The target is a bacterial nitroreductase family deazaflavin-dependent oxidoreductase.

Target sequence: MPEGSPGDQFLYLTTTGRKTGRPREIEIWFVASGGRYYVLAEHFHAAQWVKNLVRNPRVRVRVGGRTFGASARPLDPARDADAWQTAQRLAREKYGWGDGLPVELILDEASSGGGP

Starting binder sequence: NEEDEEEEKEDKKERISMAMKMMESIAKRASEAIAKYGSEELIEFLKRFEEFAKEVLELLAMGVEAVNPSEVQRELMEFKEELDRLIREEEAKQ

Backbone model:
């Protein structure tokens, strides 16, 4: 992710609706660190998209014009303290706010549309 | 269907709430920079930003459906980047 660049402002996260089974895409702010992406939920586990990915952590991520399969995991503030602090700091630097629940996105290797 | 629409509405409310927090952050940072540097460019920035914020709040008063959070968030990032540039320019005058 280009530092100081306004390049990619948004990541598009597709979760599986936990009640309907349908794909649900949201446009959301993101940061990148350590080869992983983080999106932050202001409402923590109350966010609908967070509930969806807790139920089914297989998600799709579109960023930089490319689409990836990915795994999503909400960070734990004790167990994942370093990643949590880093994601929140980067979000504060990039967007002026970082006091949300970081959700870690680990992208599959670049293999578009490959199915299971 | 009704459940997908409900989730979309709740996610939109969260995005609007996050945008409001970013607006607050930009205003606070600009005010602090004005207090520190006294720059006319920063004063003019804050004036323009407050006009934008008022427009967003007027749209919100009409209802959540009147606000496009993606457009608001894009504009906020442009304002934030401009504020960052102005502050860096003031720091370079040290």
């Amino acid at each position: 992710m280009p530092e100081g660049s306004p390049g990619d402002q948004f990541l598009y996260l597709t979760t599986t609706g936990r009640k309907t089974g349908r794909p649900r895409e949201i446009e959301i702010w993101f940061v990148a660190s350590g080869g992983r992406y983080y999106v932050l939920a202001e409402h923590f586990h109350a966010a609908q998209w967070v509930k969806n990915l807790v139920r089914n952590p297989r998600v799709r991520v579109r960023v930089g014009g490319r689409t990836f399969g990915a795994s999503a995991r909400p960070l734990d503030p004790a167990r994942d303290a370093d990643a949590w602090q880093t994601a929140q700091r980067l979000a504060r630097e990039k967007y002026g706010w970082g006091d949300g629940l970081p959700v870690e996105l680990i992208l599959d290797e670049a293999s578009s549309g490959g199915g299971p | 269907n009704e459940e997908d629409e409900e989730e979309e509405k709740e996610d939109k409310k969260e995005r609007i709430s996050m945008a409001m927090k970013m607006m607050e952050s930009i205003a606070k940072r600009a005010s602090e920079a004005i207090a520190k540097y006294g720059s006319e460019e920063l004063i003019e920035f804050l004036k323009r930003f407050e006009e934008f914020a008022k427009e967003v709040l007027e749209l919100l008063a009409m209802g959540v459906e009147a606000v496009n959070p993606s457009e608001v968030q894009r504009e906020l990032m442009e304002f934030k980047e401009e504020l960052d540039r102005l502050i860096r320019e003031e720091e370079a005058k040290q």

All structures and outcomes here are predicted by a model rather than measured, so real binding may differ.

What does D11P, in the binder's first helix, do to the starting design? It brings a predicted loss. Proline still rests against target I26, as aspartate does, but binder E14 loses its contacts with target H43, and binder M18 its backbone hydrogen bond to target E42. Proline cannot donate a helical hydrogen bond, so it may distort this stretch. The starting sequence remains the working design, on which the next mutant is built.

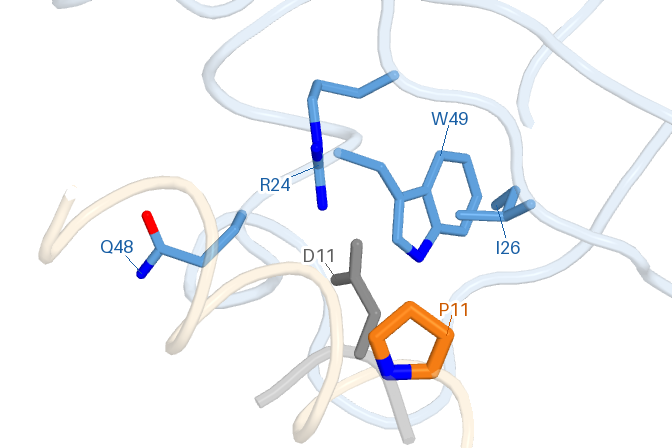
Binder edit D11P, with the old side chain in gray, the new one in orange, and target R24, I26, Q48 and W49 in blue. These views use one predicted model apiece and draw its polar contacts as dashes; the text counts only contacts that most of the models share.

How about E3K and E7P in the first helix, with E81R in the third? This mutant ranks lower, and the model cannot place it reliably. Beforehand, binder E3 lies against target K19, and binder E7 forms salt bridges with target R18 and R24. Removing acids beside a basic patch and putting proline in a helix are both plausible costs, but the edits cannot be separated.

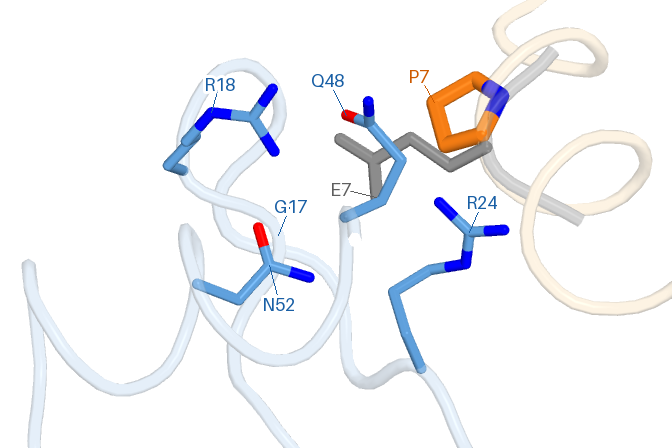
Binder edit E7P, with target R18, R24, Q48 and N52.

Does E78S, in the third helix, make a difference? The ranking hardly moves. Neither glutamate nor serine makes lasting contact with the target here, and the edit is left behind.

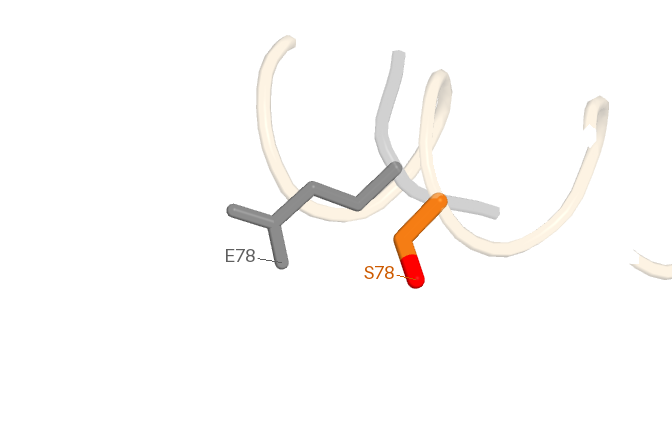
Binder edit E78S, with no target residue near enough to draw.

What if Q73N shortens an amide side chain in the third helix? The mutant is expected to be a stronger binder. Binder Q73 lies against target F10 and W29, whereas N73 touches only F10, and binder R74 loses its own contact with F10. The shorter side chain may fit more comfortably beside these aromatic rings, though the contacts alone do not explain the gain. Q73N enters the working design.

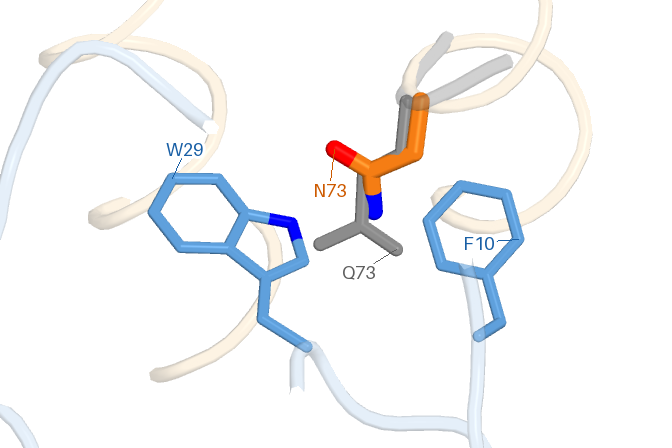
Binder edit Q73N, with target F10 and W29.

What follows from K21V in the first helix? By the model, binding becomes less likely. Binder K21 lies along target E42 and W97 and forms a salt bridge with E42. Valine keeps only the W97 contact, and binder D11 parts from target I26. The missing charge pair is a likely cost, as is valine's poorer fit to a helix, and lysine stays.

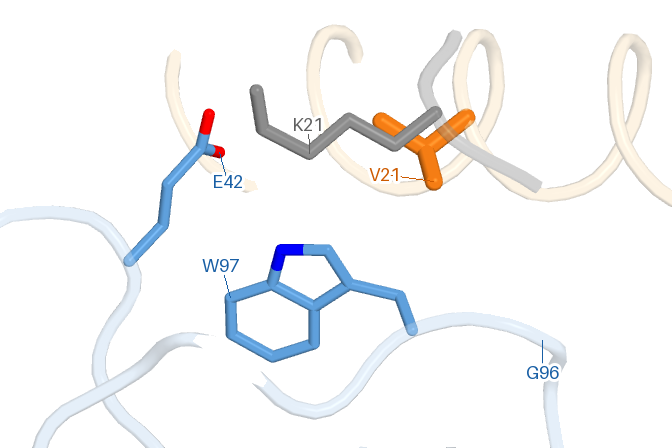
Binder edit K21V, with target E42, G96 and W97.

Where do D11M and S17E, both in the first helix, take the design? They give a large predicted loss, with no dependable bound arrangement. In the working design, binder D11 pairs with target R24 and touches I26, while binder S17 hydrogen-bonds to target E42. Methionine may be too bulky for its place, and a long acid at 17 may repel E42, but either edit could be responsible.

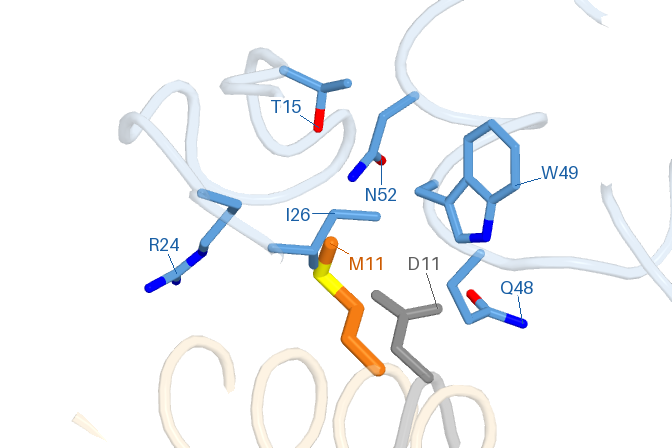
Binder edit D11M, with target R24, I26, Q48 and W49 among the residues shown.

And a charge reversal in the second helix, E41K? The prediction is essentially unchanged. Binder position 41 has no persistent partner on the target with either charge, which probably explains the indifference. The working design keeps E41.

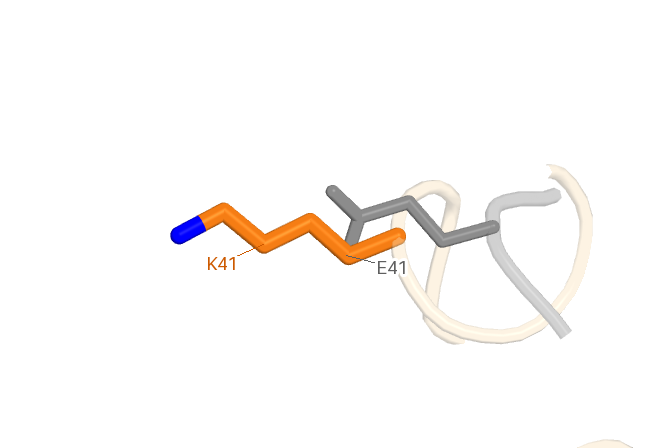
Binder edit E41K, with no target residue within drawing range.

What happens with an edit in each helix, K13E, E40K and E78S? This mutant ranks about level with the working design and is not adopted. None of these positions engages the target steadily, before or after. A hydrogen bond appears between binder E10 and target Q48, without a clear benefit.

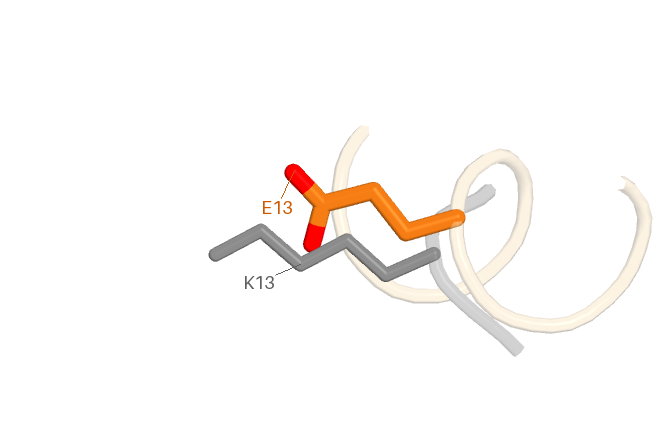
Binder edit K13E, with no target residue close enough to appear.

How does K21V fare alongside E81I in the third helix? The pair is expected to make a much weaker binder. Valine again gives up the salt bridge to target E42. Binder E81 touches target M1 and hydrogen-bonds to Q9, whereas isoleucine only grazes Q9. Since K21V alone costs less, E81I appears to add to the damage in this setting, although the contacts it loses need not be the reason.

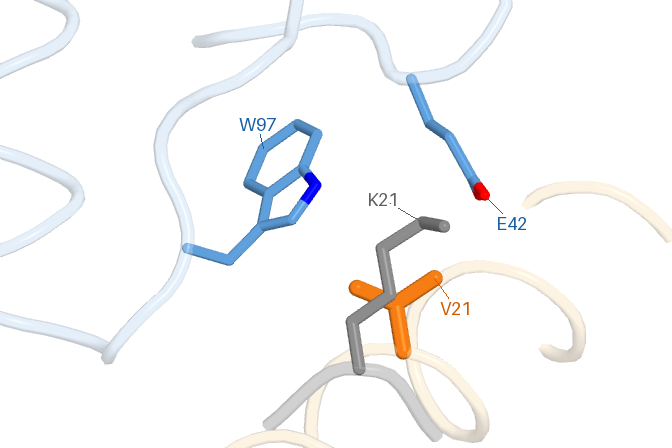
Binder edit K21V, with target E42 and W97.

What does the model make of E14F in the first helix? It ranks the mutant far lower and finds no convincing way to dock it. Binder E14 nestles against target E42 and H43, hydrogen-bonding to their backbone and also to target W49. A carboxylate can accept such bonds and a phenyl ring cannot, so phenylalanine probably leaves polar groups unsatisfied while crowding the loop.

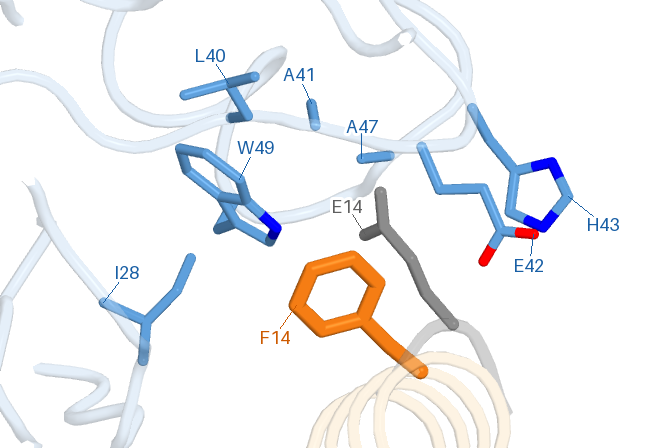
Binder edit E14F, with target residues including A41, E42, H43 and W49.

Is anything altered by D11N in the first helix, with R88F in the third? There is no clear predicted gain or loss. Asparagine keeps the contact with target I26 but drops the salt bridge to target R24, suggesting that this charge is dispensable when size and polarity are preserved. Binder position 88 stays out of the interface, and neither edit is kept.

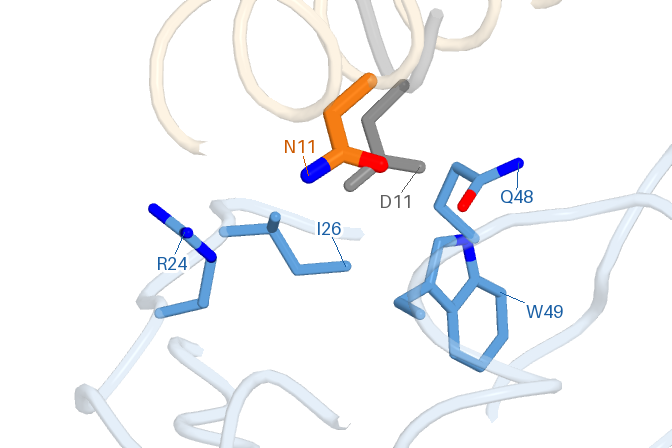
Binder edit D11N, with target R24, I26, Q48 and W49.

What comes of trading one positive residue for another with R15K, in the first helix? A weaker binder is expected. Binder R15 hydrogen-bonds to the backbone of target E27, on a strand, while lysine scarcely reaches that residue. Binder D11 and E14 also lose their packing against target I26 and E42, respectively. Charge alone seems insufficient, and arginine's reach and broad hydrogen-bonding tip may be what counts.

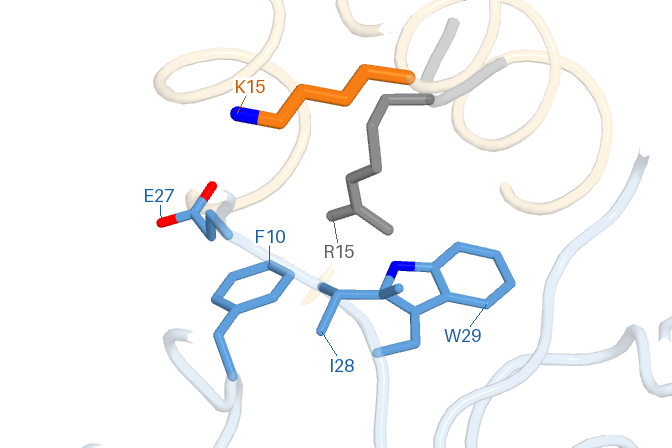
Binder edit R15K, with target F10, E27, I28 and W29.

How do E8Q, S17D and M22Q act together along the first helix? The mutant is about as likely to bind as before, by the model. Binder position 8 still just brushes target R24, and D17 hydrogen-bonds to target H43 where serine bonds to E42. Binder Q22 keeps methionine's contacts with target W29 and Y95 and adds a hydrogen bond to the Y95 backbone. These exchanges may be individually mild or may cancel out, and none is carried forward.

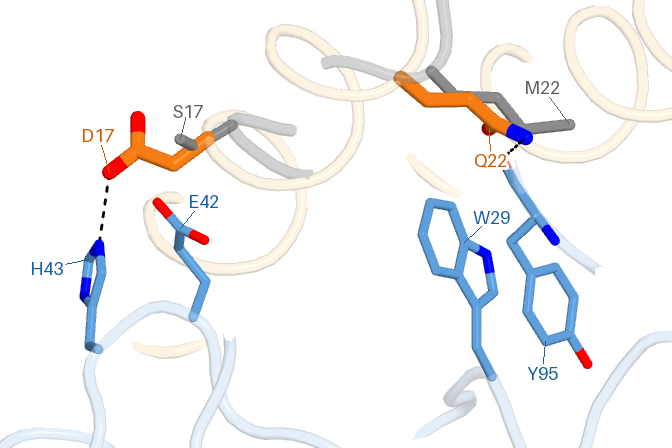
Binder edits M22Q and S17D, with target W29, E42, H43 and Y95.

What about E58K in the second helix, with M77F and E81L in the third? The ranking stays much the same, and the working design is unchanged. Binder position 58 is outside the interface. Binder F77 keeps methionine's contacts with target Q9 and Y95 and also reaches K94, while binder L81 gives up those with target M1 and Q9. Either the contacts of E81 matter little, or the other edits make up for them.

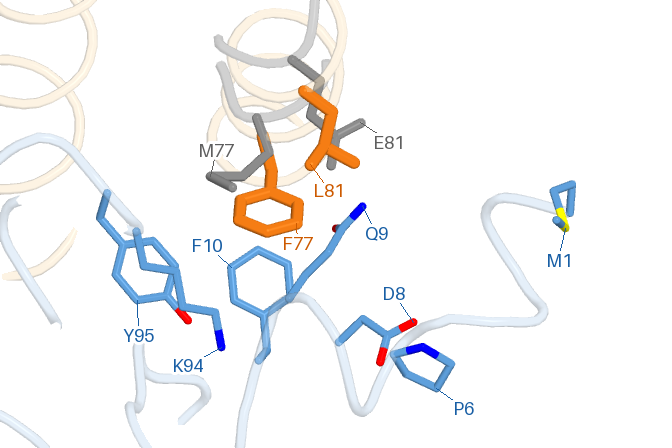
Binder edits M77F and E81L, with target residues including M1, Q9, K94 and Y95.

What results when E58K is paired with F52Y, also in the second helix? The result is a large predicted gain. Neither position holds a contact with the target, before or after, but near the start of the binder, N1 now touches target R22 and E3 forms a salt bridge with target K19. An indirect effect on how the helices sit is possible, though the contacts do not reveal the cause. F52Y is not tested alone, so the credit belongs to the pair, and both join Q73N in the working design.

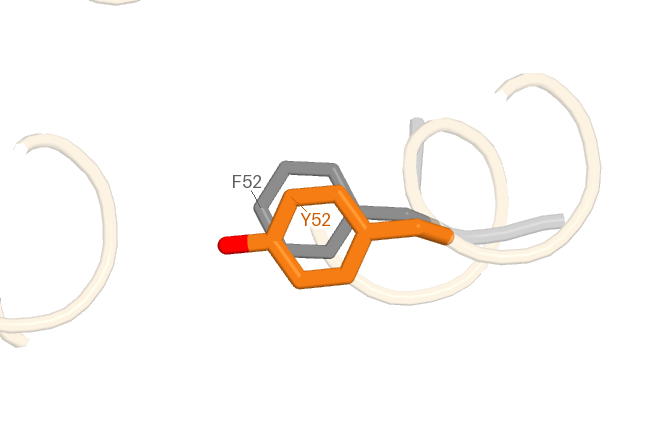
Binder edit F52Y, with no target residue near enough to show.

How does the first helix take R15N? This mutant ranks lower. Asparagine preserves the hydrogen bond to the backbone of target E27 but cannot form the salt bridge that arginine now makes with that residue. New backbone hydrogen bonds elsewhere do not compensate, and binder E14 comes close to the like charge of target E42. Taken with R15K, this suggests that arginine's length, shape and charge work together.

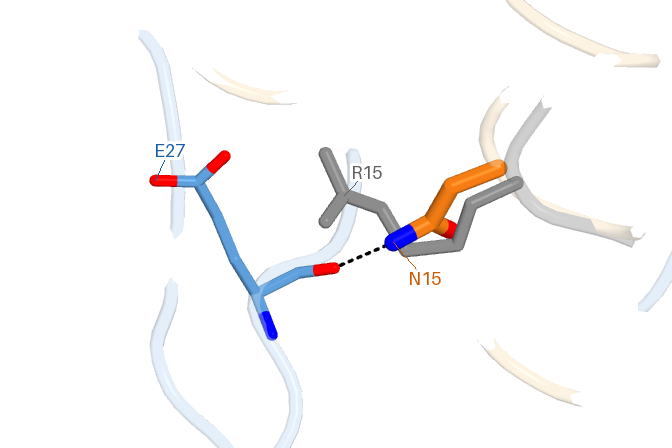
Binder edit R15N, with target E27.

What if E7D shortens an acid in the first helix? Predicted binding holds roughly steady. Aspartate keeps the salt bridge to target R18 and the contact with Q48, but loses glutamate's bonds to target R24 and N52. Among other shifts, binder D4 picks up target T20 and binder D11 picks up target Q48, which may offset the shorter reach. The working design retains E7.

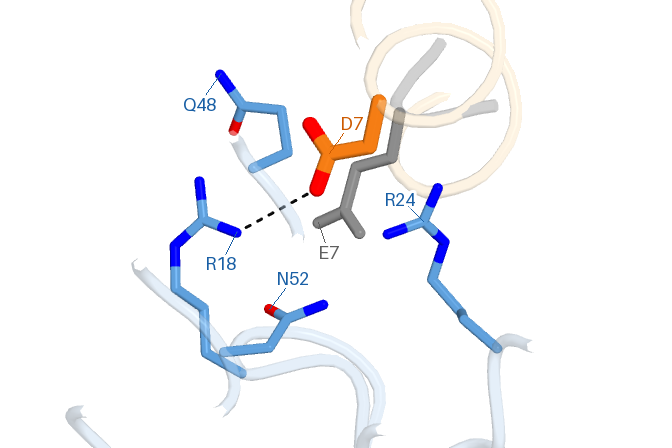
Binder edit E7D, with target R18, R24, Q48 and N52.

Where does a mutant with E8M, K21R and M22F, all in the first helix, land? By the model, it is far less likely to bind. Yet binder M8 still skims target R24, binder R21 keeps lysine's contacts with target E42 and W97, salt bridge included, and binder F22 still lies on target W29 and Y95. The contacts do not account for the loss. Extra bulk at 21 and 22 may fit poorly, but no single edit can be blamed.

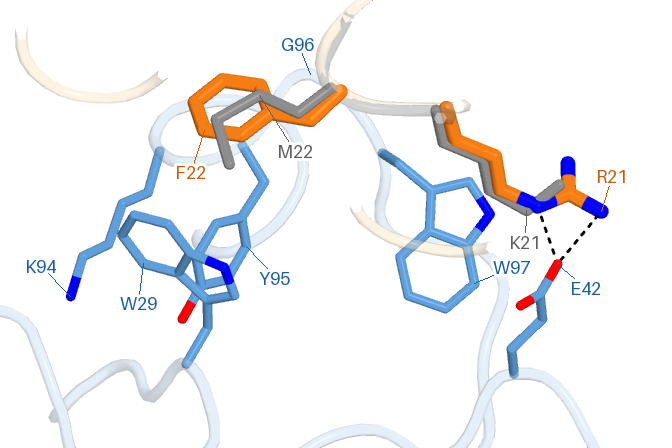
Binder edits K21R and M22F, with target residues including W29, E42, Y95 and W97.

What is the effect of A66K in a loop, with S70N and M77F in the third helix? The mutant ranks higher, and all three edits are kept. Binder position 66 has no steady partner either way, and N70 rests against target E27 where serine makes a hydrogen bond. Binder F77 covers target Q9, F10 and Y95, as methionine does, and extends to K94. Elsewhere, binder D11 gains a hydrogen bond to the backbone of target Q48, while binder E3 and R15 lose their salt bridges. A ring may suit the partly aromatic surface facing position 77, but M77F also appears in an earlier mutant with no net change, so it cannot claim the gain alone.

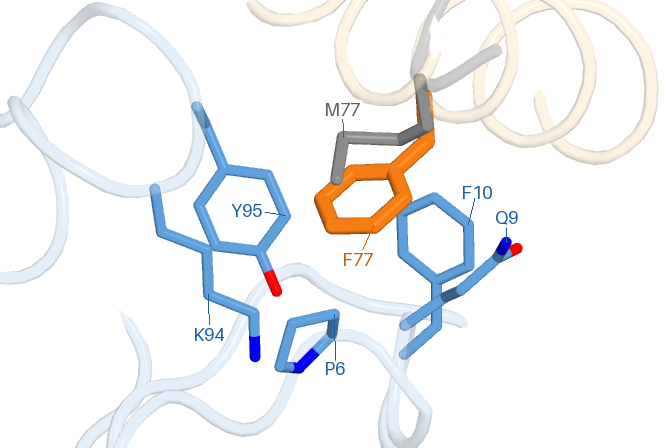
Binder edit M77F, with target P6, Q9, F10, K94 and Y95.

This mutant is the best design overall. It carries F52Y, E58K, A66K, S70N, Q73N and M77F, ranks far above the start, and has a confidently predicted interface.

Final binder sequence: NEEDEEEEKEDKKERISMAMKMMESIAKRASEAIAKYGSEELIEFLKRFEEYAKEVLKLLAMGVEKVNPNEVNRELFEFKEELDRLIREEEAKQ

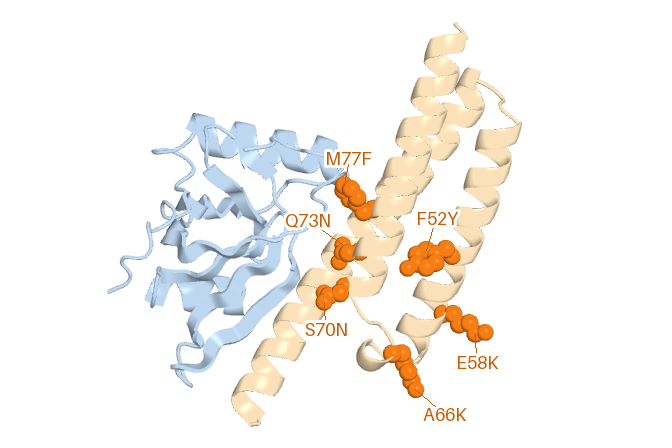
The whole final complex, with the target in pale blue, the binder in pale orange, and side chains that differ from the start as orange spheres.

So what does this target want from a binder? The predictions favor a first helix that begins with acids, D4 and E7, facing the target's basic R18, R22 and R24, with aspartate also tolerated at 7. A small polar residue, aspartate or asparagine, suits binder position 11. The clearest preferences, each shown by single edits, are for glutamate at 14 to hydrogen-bond with the target's E42–H43 backbone and W49, arginine at 15 to reach target E27, and lysine at 21 to pair with target E42 while lying along W97. Binder M18 and M22 supply flexible packing across target W29, Y95 and W97, and glutamine at 22 is tolerated in one combination.

On the third helix, the predictions favor the short amide of N73 beside target F10 and W29, with binder R74 pairing with target E27, F77 lying against target F10 and Y95, and K80 meeting target K94. Binder K66, N70 and F77 are supported only as a group, as are Y52 and K58 away from the interface. The model disfavors proline in the contacting helix, an aromatic ring at 14, lysine or asparagine at 15, and valine at 21. Larger side chains at binder positions 11, 17, 21 and 22 also call for caution, though that evidence comes only from combined edits.